# Shaping a nanobody against serine O-acetyltransferase

The target is serine O-acetyltransferase from Eubacteriales, an enzyme of cysteine biosynthesis. The sequence here may be a single domain: MLHHGLAGIIIAPNVHIGKNVTIFQHVTICKDNPEKMTYIDDNVIIGAGAVIMNNVHIGAGAKIGANSVVMCDVPANATAVGIPARIIQK

The site is made of loops. Target residues V51, M53, V69 and M71 form a hydrophobic patch, accompanied by a more polar stretch from H26 to K36 and a segment from I83 to R86.

The binder is a 123-residue nanobody that starts as: QVQLQESGGGLVQAGDSLRLSCAASGRTSGILVMGWFRQAPGKEREFVAASGLSTQIADSVKGRFTISRNNAKNTVYLQMNSLKPEDTAVYYCVAVQLERDDDGNRRLADFYWGQGTQVTVSS

Modelled complex:
Amino acid sequence: MLHHGLAGIIIAPNVHIGKNVTIFQHVTICKDNPEKMTYIDDNVIIGAGAVIMNNVHIGAGAKIGANSVVMCDVPANATAVGIPARIIQK
Amino acid sequence: QVQLQESGGGLVQAGDSLRLSCAASGRTSGILVMGWFRQAPGKEREFVAASGLSTQIADSVKGRFTISRNNAKNTVYLQMNSLKPEDTAVYYCVAVQLERDDDGNRRLADFYWGQGTQVTVSS
Repeated sequence: MLHHGLAGIIIAPNVHIGKNVTIFQHVTICKDNPEKMTYIDDNVIIGAGAVIMNNVHIGAGAKIGANSVVMCDVPANATAVGIPARIIQK
Repeated sequence: QVQLQESGGGLVQAGDSLRLSCAASGRTSGILVMGWFRQAPGKEREFVAASGLSTQIADSVKGRFTISRNNAKNTVYLQMNSLKPEDTAVYYCVAVQLERDDDGNRRLADFYWGQGTQVTVSS
């Protein structure tokens, strides 16, 4: 499921979202460049209030912590948290 | 509604240092993160460093670059030491802003970019 209701989820049009992705409320995936894509692979969980930069790749099974600001790629199955986000598990 | 102005770029030799500055002006409330990306000719823009509640520095420059911030001036700095020819790029300042409306609901989070400052490192 791509959305968790309509509570403040904003997704730019240049985003590819895989299967079984969970996006909690108030997530923003920002548009930066219409020619660049953000990829959110299968089984990703994006916590409430997270901000995802355009033109990043969130690997399969990754978990994005609540209120995190993701500015670079997140490896598969890794957890990214913080402002700016850092990888805490790989 | 946020304007970013970079300064401090230039032509230097390998081993030299440079300090980049980026000042934010306009409606600066709600800026969560300020940072730097760079783009070498023919390559994708890549993350360099960012400062918010904590800092993140790209592995390729860790140990050589540091990032700091003066919140009173809405300014972020990139200290670049031990410069190498592969550091040659246009360096772009970025800011991530999140504003809330009067009811506390999120507005659109957005990225603001500067026009860039050229850093050229000759061997």

Its CDR2 loop lies along the target's I83 to R86 segment, CDR1 and the framework meet the patch, and CDR3 spans the patch and the polar stretch. Numbering is sequential along each chain and follows no antibody scheme. All structures and outcomes come from a prediction model, so real binding may differ.

## CDR2 and the target segment around P84

What does T55S do in CDR2? Predicted binding is about the same, so the starting design stays. The binder's T55 makes a backbone hydrogen bond to target R86, while serine only grazes P84 and R86, suggesting that this bond is dispensable.

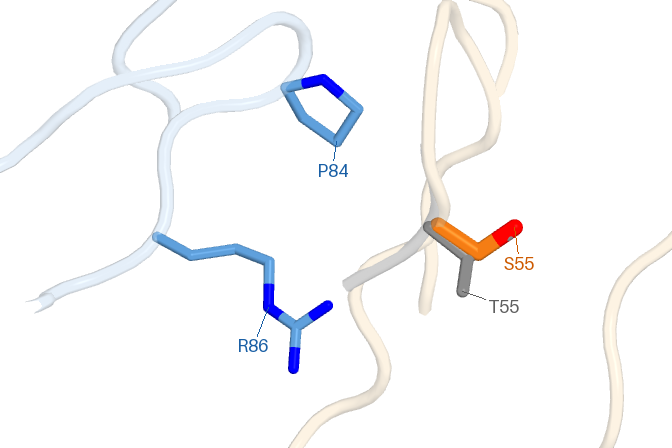
T55S beside target P84 and R86, with the old side chain gray, the new one orange and target residues blue. Here and below, any dashes link polar atoms that lie close in one sampled model; the text follows the consensus of the predictions, so the two can differ.

How does S54G/Q56V/R107L fare? Again the predicted effect is neutral, and nothing is kept. Glycine preserves the backbone hydrogen bond with target I83, which needs no side chain. Valine rests against target P84 and R86, which glutamine only brushes, while position 107 in CDR3 loses a faint contact with target I10.

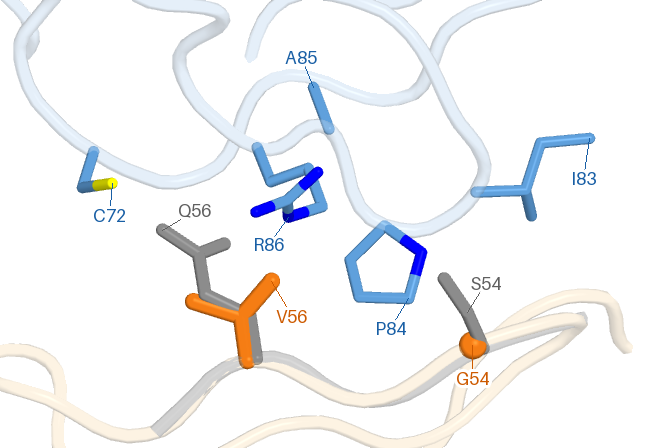
Q56V and S54G with target C72 and I83 to R86.

What follows from A50D in CDR2? The design is predicted to bind far worse and is dropped. Alanine sits against target M71 and P84. The aspartate design cannot be placed reliably, so its contacts are unknown, but burying a charge against these nonpolar residues is probably costly.

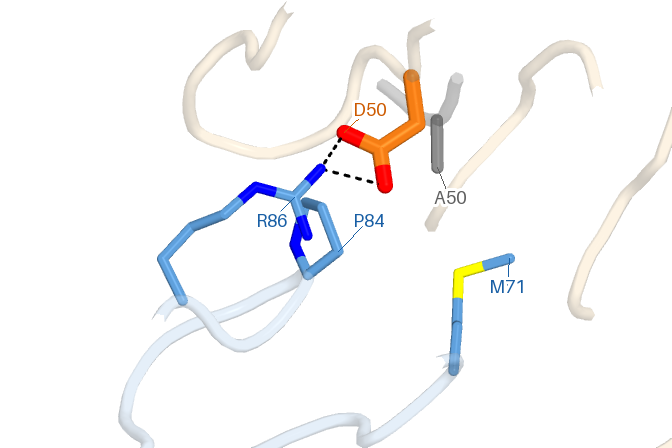
A50D with target M71, P84 and R86.

## CDR3 along the polar stretch and the patch

What happens with E99L/L108I in CDR3? The predicted effect is positive, making this the best design so far. Neither new residue touches the target steadily, and position 108 gives up a faint contact with target I10. Elsewhere, binder R107 settles against target H26. The contacts do not reveal which substitution helps.

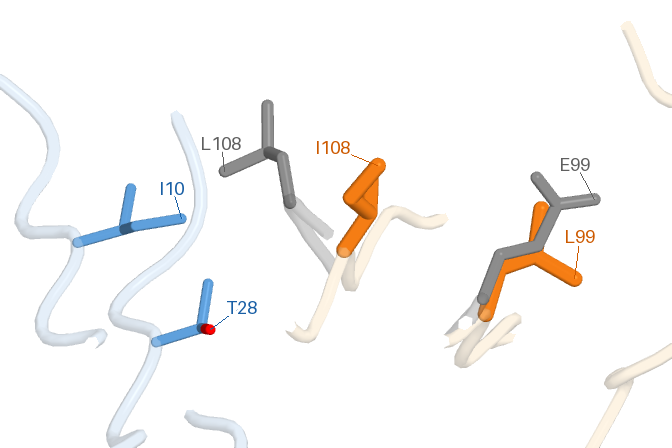
L108I and E99L with target I10 and T28.

What does R107L do alone on this background? The design is expected to be a weaker binder, so arginine stays. Arginine now lies against target H26 and G49 and hydrogen bonds to the G49 backbone, whereas leucine only skims I10, H26 and T28. The earlier design with R107L may have tolerated it because arginine then had little contact to lose.

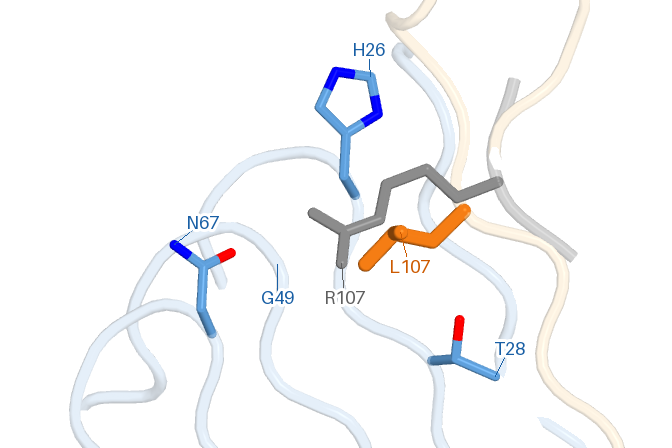
R107L with target H26, T28, G49 and N67.

How does F111E change things in CDR3? It is predicted to bind better and is carried forward. Phenylalanine contacts target C30 and M53. Glutamate keeps M53, reaches N54 and hydrogen bonds to its backbone, while binder V96 also meets target M53. This edge of the patch seems to suit a side chain with a nonpolar stem and a polar tip.

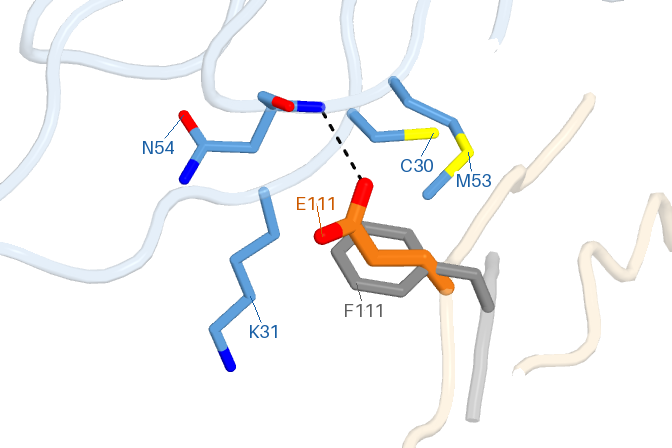
F111E with target C30, K31, M53 and N54.

And L98F, in the same loop? The predicted effect is strongly negative, and leucine remains. Leucine has no stable target contact, whereas phenylalanine reaches target V51 and V69. However, binder V33 leaves target P84, binder E111 loses its bond to target N54, and binder R107 trades target H26 for a hydrogen bond to N67. The larger ring may push the binder out of position.

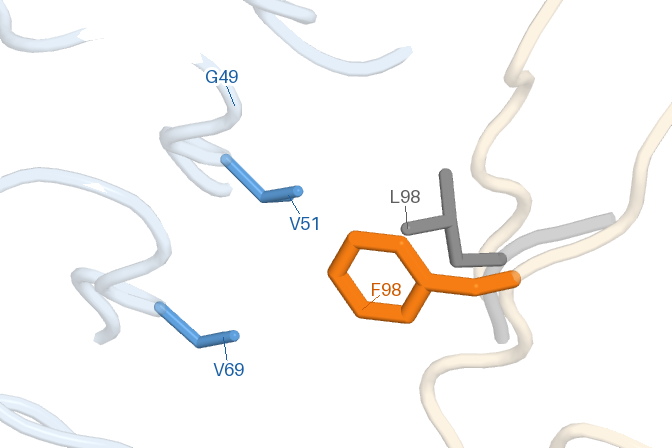
L98F with target G49, V51 and V69.

## CDR2 and CDR3 on the flanks of the site

What comes of L53E/Q56N/D110Y? This is expected to be a stronger binder and becomes the best design so far. In CDR2, glutamate keeps leucine's packing and backbone bond with target I83, while asparagine retains target P84 and R86 and adds a hydrogen bond to the A85 backbone. In CDR3, tyrosine rests on target D32, replacing an aspartate that only grazes C30 and perhaps easing charge repulsion.

Binder A109 also shifts from target V51 to C30 and forms a backbone bond with K31. Binder L98 takes up target V51, while binder V33 leaves target V69 and I83. No single substitution can be credited.

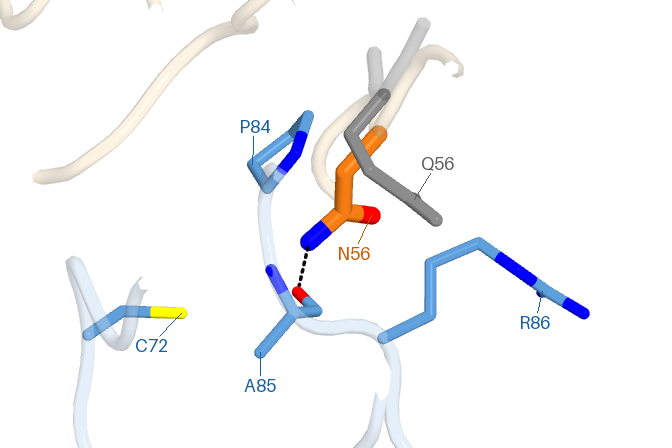
Q56N with target C72, P84, A85 and R86.

What about reversing a charge with R107E? Predicted binding hardly changes, and arginine is retained. Glutamate loses arginine's packing on target G49 and its bonds to the H26 and G49 backbones, but still lies against H26. That packing may matter more than the positive charge.

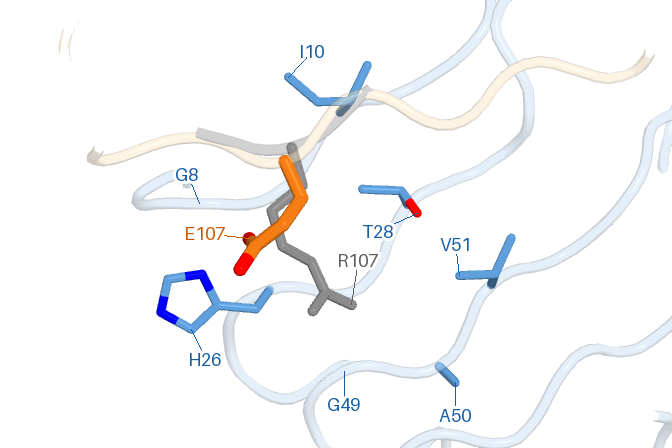
R107E with target residues including H26, T28 and G49.

How does CDR2 respond to S51T/T55S/N56Y? The design is predicted to bind about as well and is not adopted. Positions 51 and 55 have little or no target contact either way. Tyrosine keeps target R86 but loses P84 and the A85 bond, and binder R107 leaves target G49. Binder V33 regains target V69 and I83, possibly compensating.

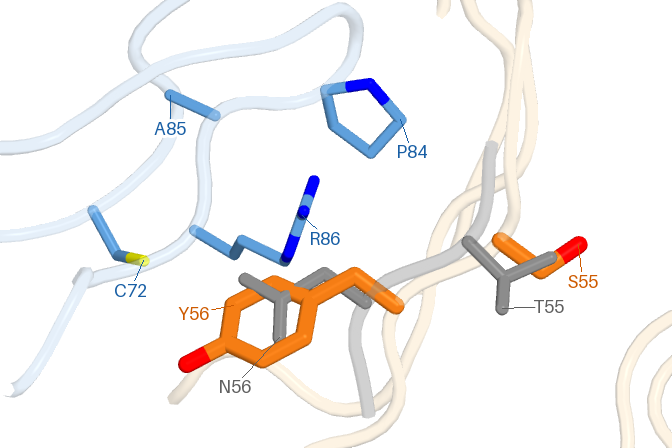
N56Y and T55S with target C72, P84, A85 and R86.

What is the effect of N56I/E111L? A much weaker binder is expected, so both are discarded. Isoleucine still meets target P84 and R86, and leucine keeps M53 but not C30 or N54. Neither side chain can hydrogen bond, so the links to the target backbone at A85 and N54 vanish. Binder V96 and L98 also lose patch contacts. Since the preceding design tolerates losing the A85 bond, E111L is the likelier cause, though it is not tested alone.

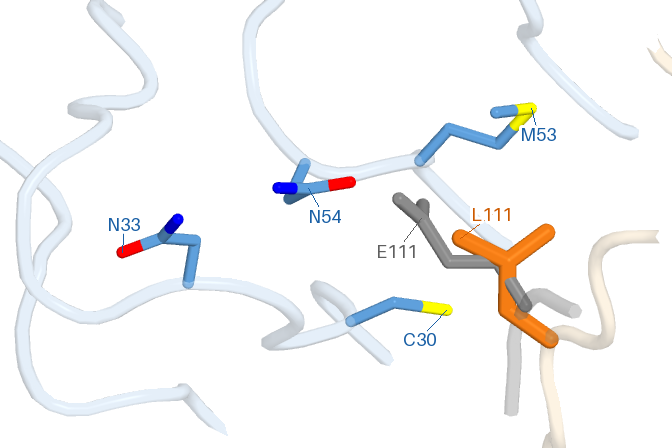
E111L with target C30, N33, M53 and N54.

How does R107T compare? It is predicted to bind worse and is set aside. Threonine makes a backbone hydrogen bond to target T28 but gives up H26 and G49, perhaps because it is too short. Binder E111 also comes close to the like charge of target D32.

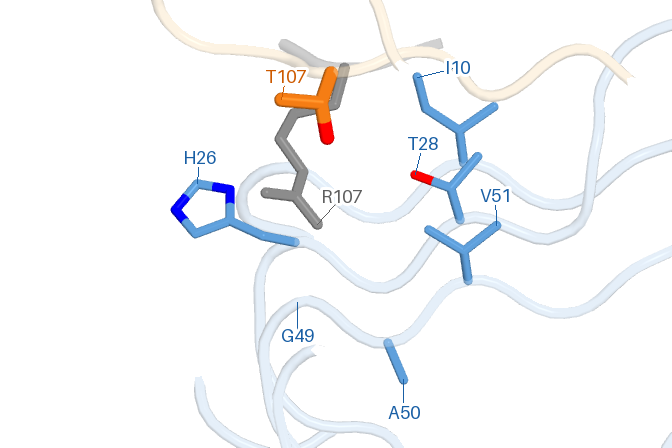
R107T with target residues including H26, T28 and G49.

## In and around the hydrophobic patch

What does V94G/G104T do to CDR3? The predicted effect is negative, and neither is kept. Valine lightly touches target M53 and M71, which glycine does not, and position 104 has no steady contact either way. Binder L32 loses target V69. Removing valine might loosen the base of the loop, but the contacts explain little.

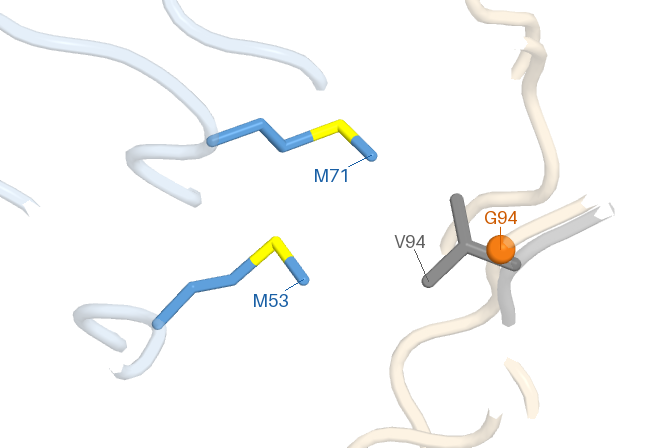
V94G with target M53 and M71.

Where does G52A/R107Q/A109Y lead? The design is predicted to bind far worse and is rejected. Alanine at 52 sits more firmly on target I83 than glycine does, but glutamine loses target H26 and scarcely reaches G49. Tyrosine at 109 meets target C30 and V51, without alanine's T28 contact or K31 backbone bond. Crowding at 109 and lost packing at 107 are both plausible causes.

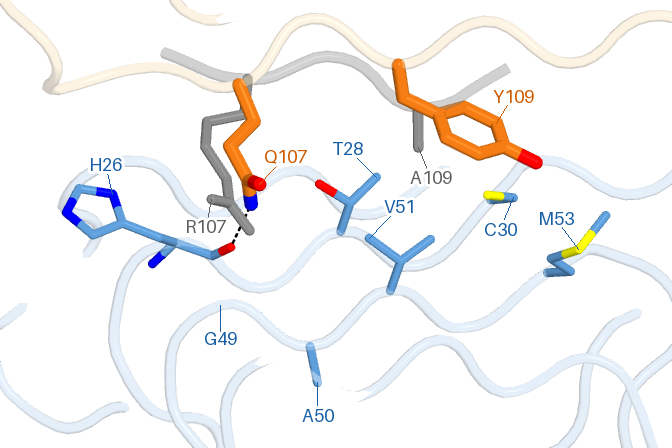
A109Y and R107Q with target residues including H26, T28, C30 and V51.

What about N105L/R107Y/Y110F in CDR3? The predicted effect is neutral, leaving the best design so far in place. Position 105 remains marginal, and the ring at 110 moves from target D32 to K31. Tyrosine at 107 loses the hydrogen bonds but, like glutamate, stays against target H26.

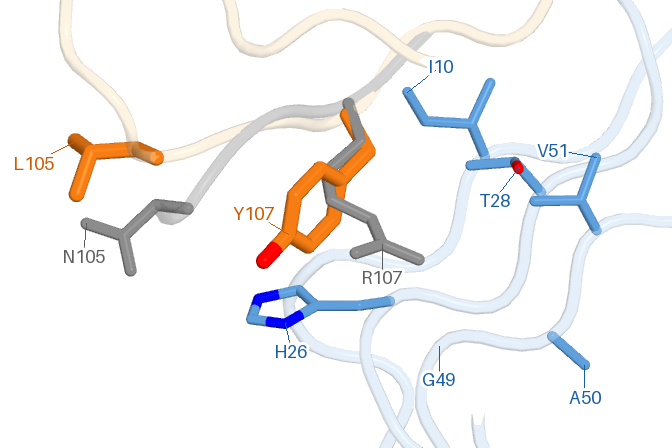
R107Y and N105L with target residues including I10, H26 and G49.

How does A50L/G104S fare? It is expected to be a weaker binder and is not kept. Leucine contacts target M71 and P84 as alanine does, and position 104 still has no stable contact. Around the patch, binder V94 and V96 gain target M71 while binder F47 loses it, and binder L32 and V96 lose target V69. Extra bulk at 50 may disturb the fit, although G104S could contribute.

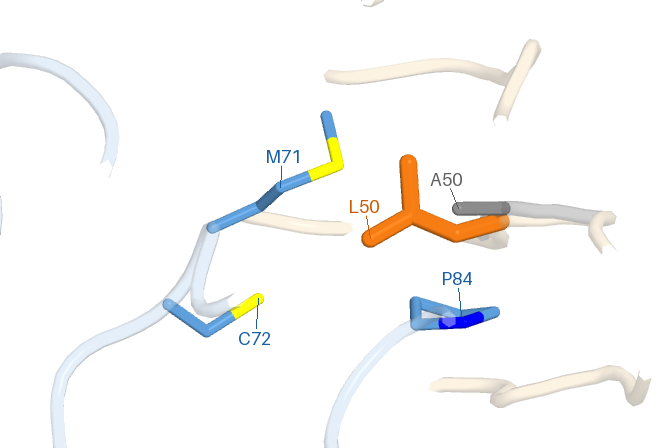
A50L with target M71, C72 and P84.

## The whole interface

The best design overall carries L53E/Q56N/E99L/L108I/D110Y/F111E and is predicted to bind far better than the start. Its sequence is: QVQLQESGGGLVQAGDSLRLSCAASGRTSGILVMGWFRQAPGKEREFVAASGESTNIADSVKGRFTISRNNAKNTVYLQMNSLKPEDTAVYYCVAVQLLRDDDGNRRIAYEYWGQGTQVTVSS

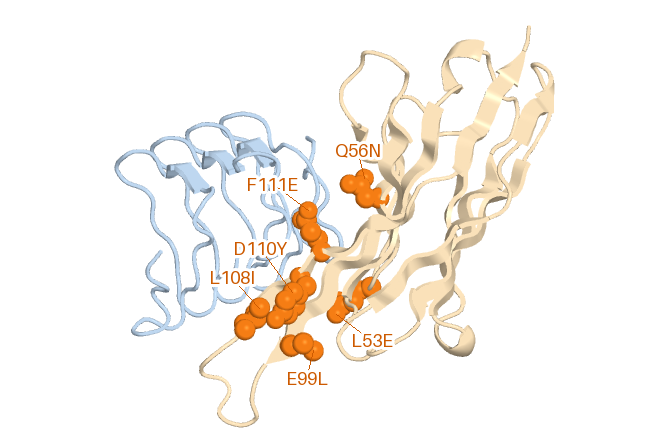
The final complex, with the target pale blue, the binder pale orange and the side chains that differ from the start as orange spheres.

The predictions favor nonpolar cover for the target's hydrophobic patch, supplied by binder L32, V33, F37, F47, A50, V96, L98 and W113. Around it they favor hydrogen bonds to the target backbone: binder E53 and S54 to I83, N56 to A85, A109 to K31, and E111 to N54. Binder E44 adds a salt bridge with target K36.

The preferred binder side chains are a small nonpolar one at 50, glutamate at 111, and one at 107 that stays against target H26, as arginine, glutamate and tyrosine do. Alanine at 109 and an aromatic ring at 110 look suitable, though neither position is tested alone, and 55 and 56 appear tolerant. The predictions argue against aspartate at 50, phenylalanine at 98, and leucine or threonine at 107. Less certainly, they disfavor bulk at 50 or 109, glycine at 94 and leucine at 111.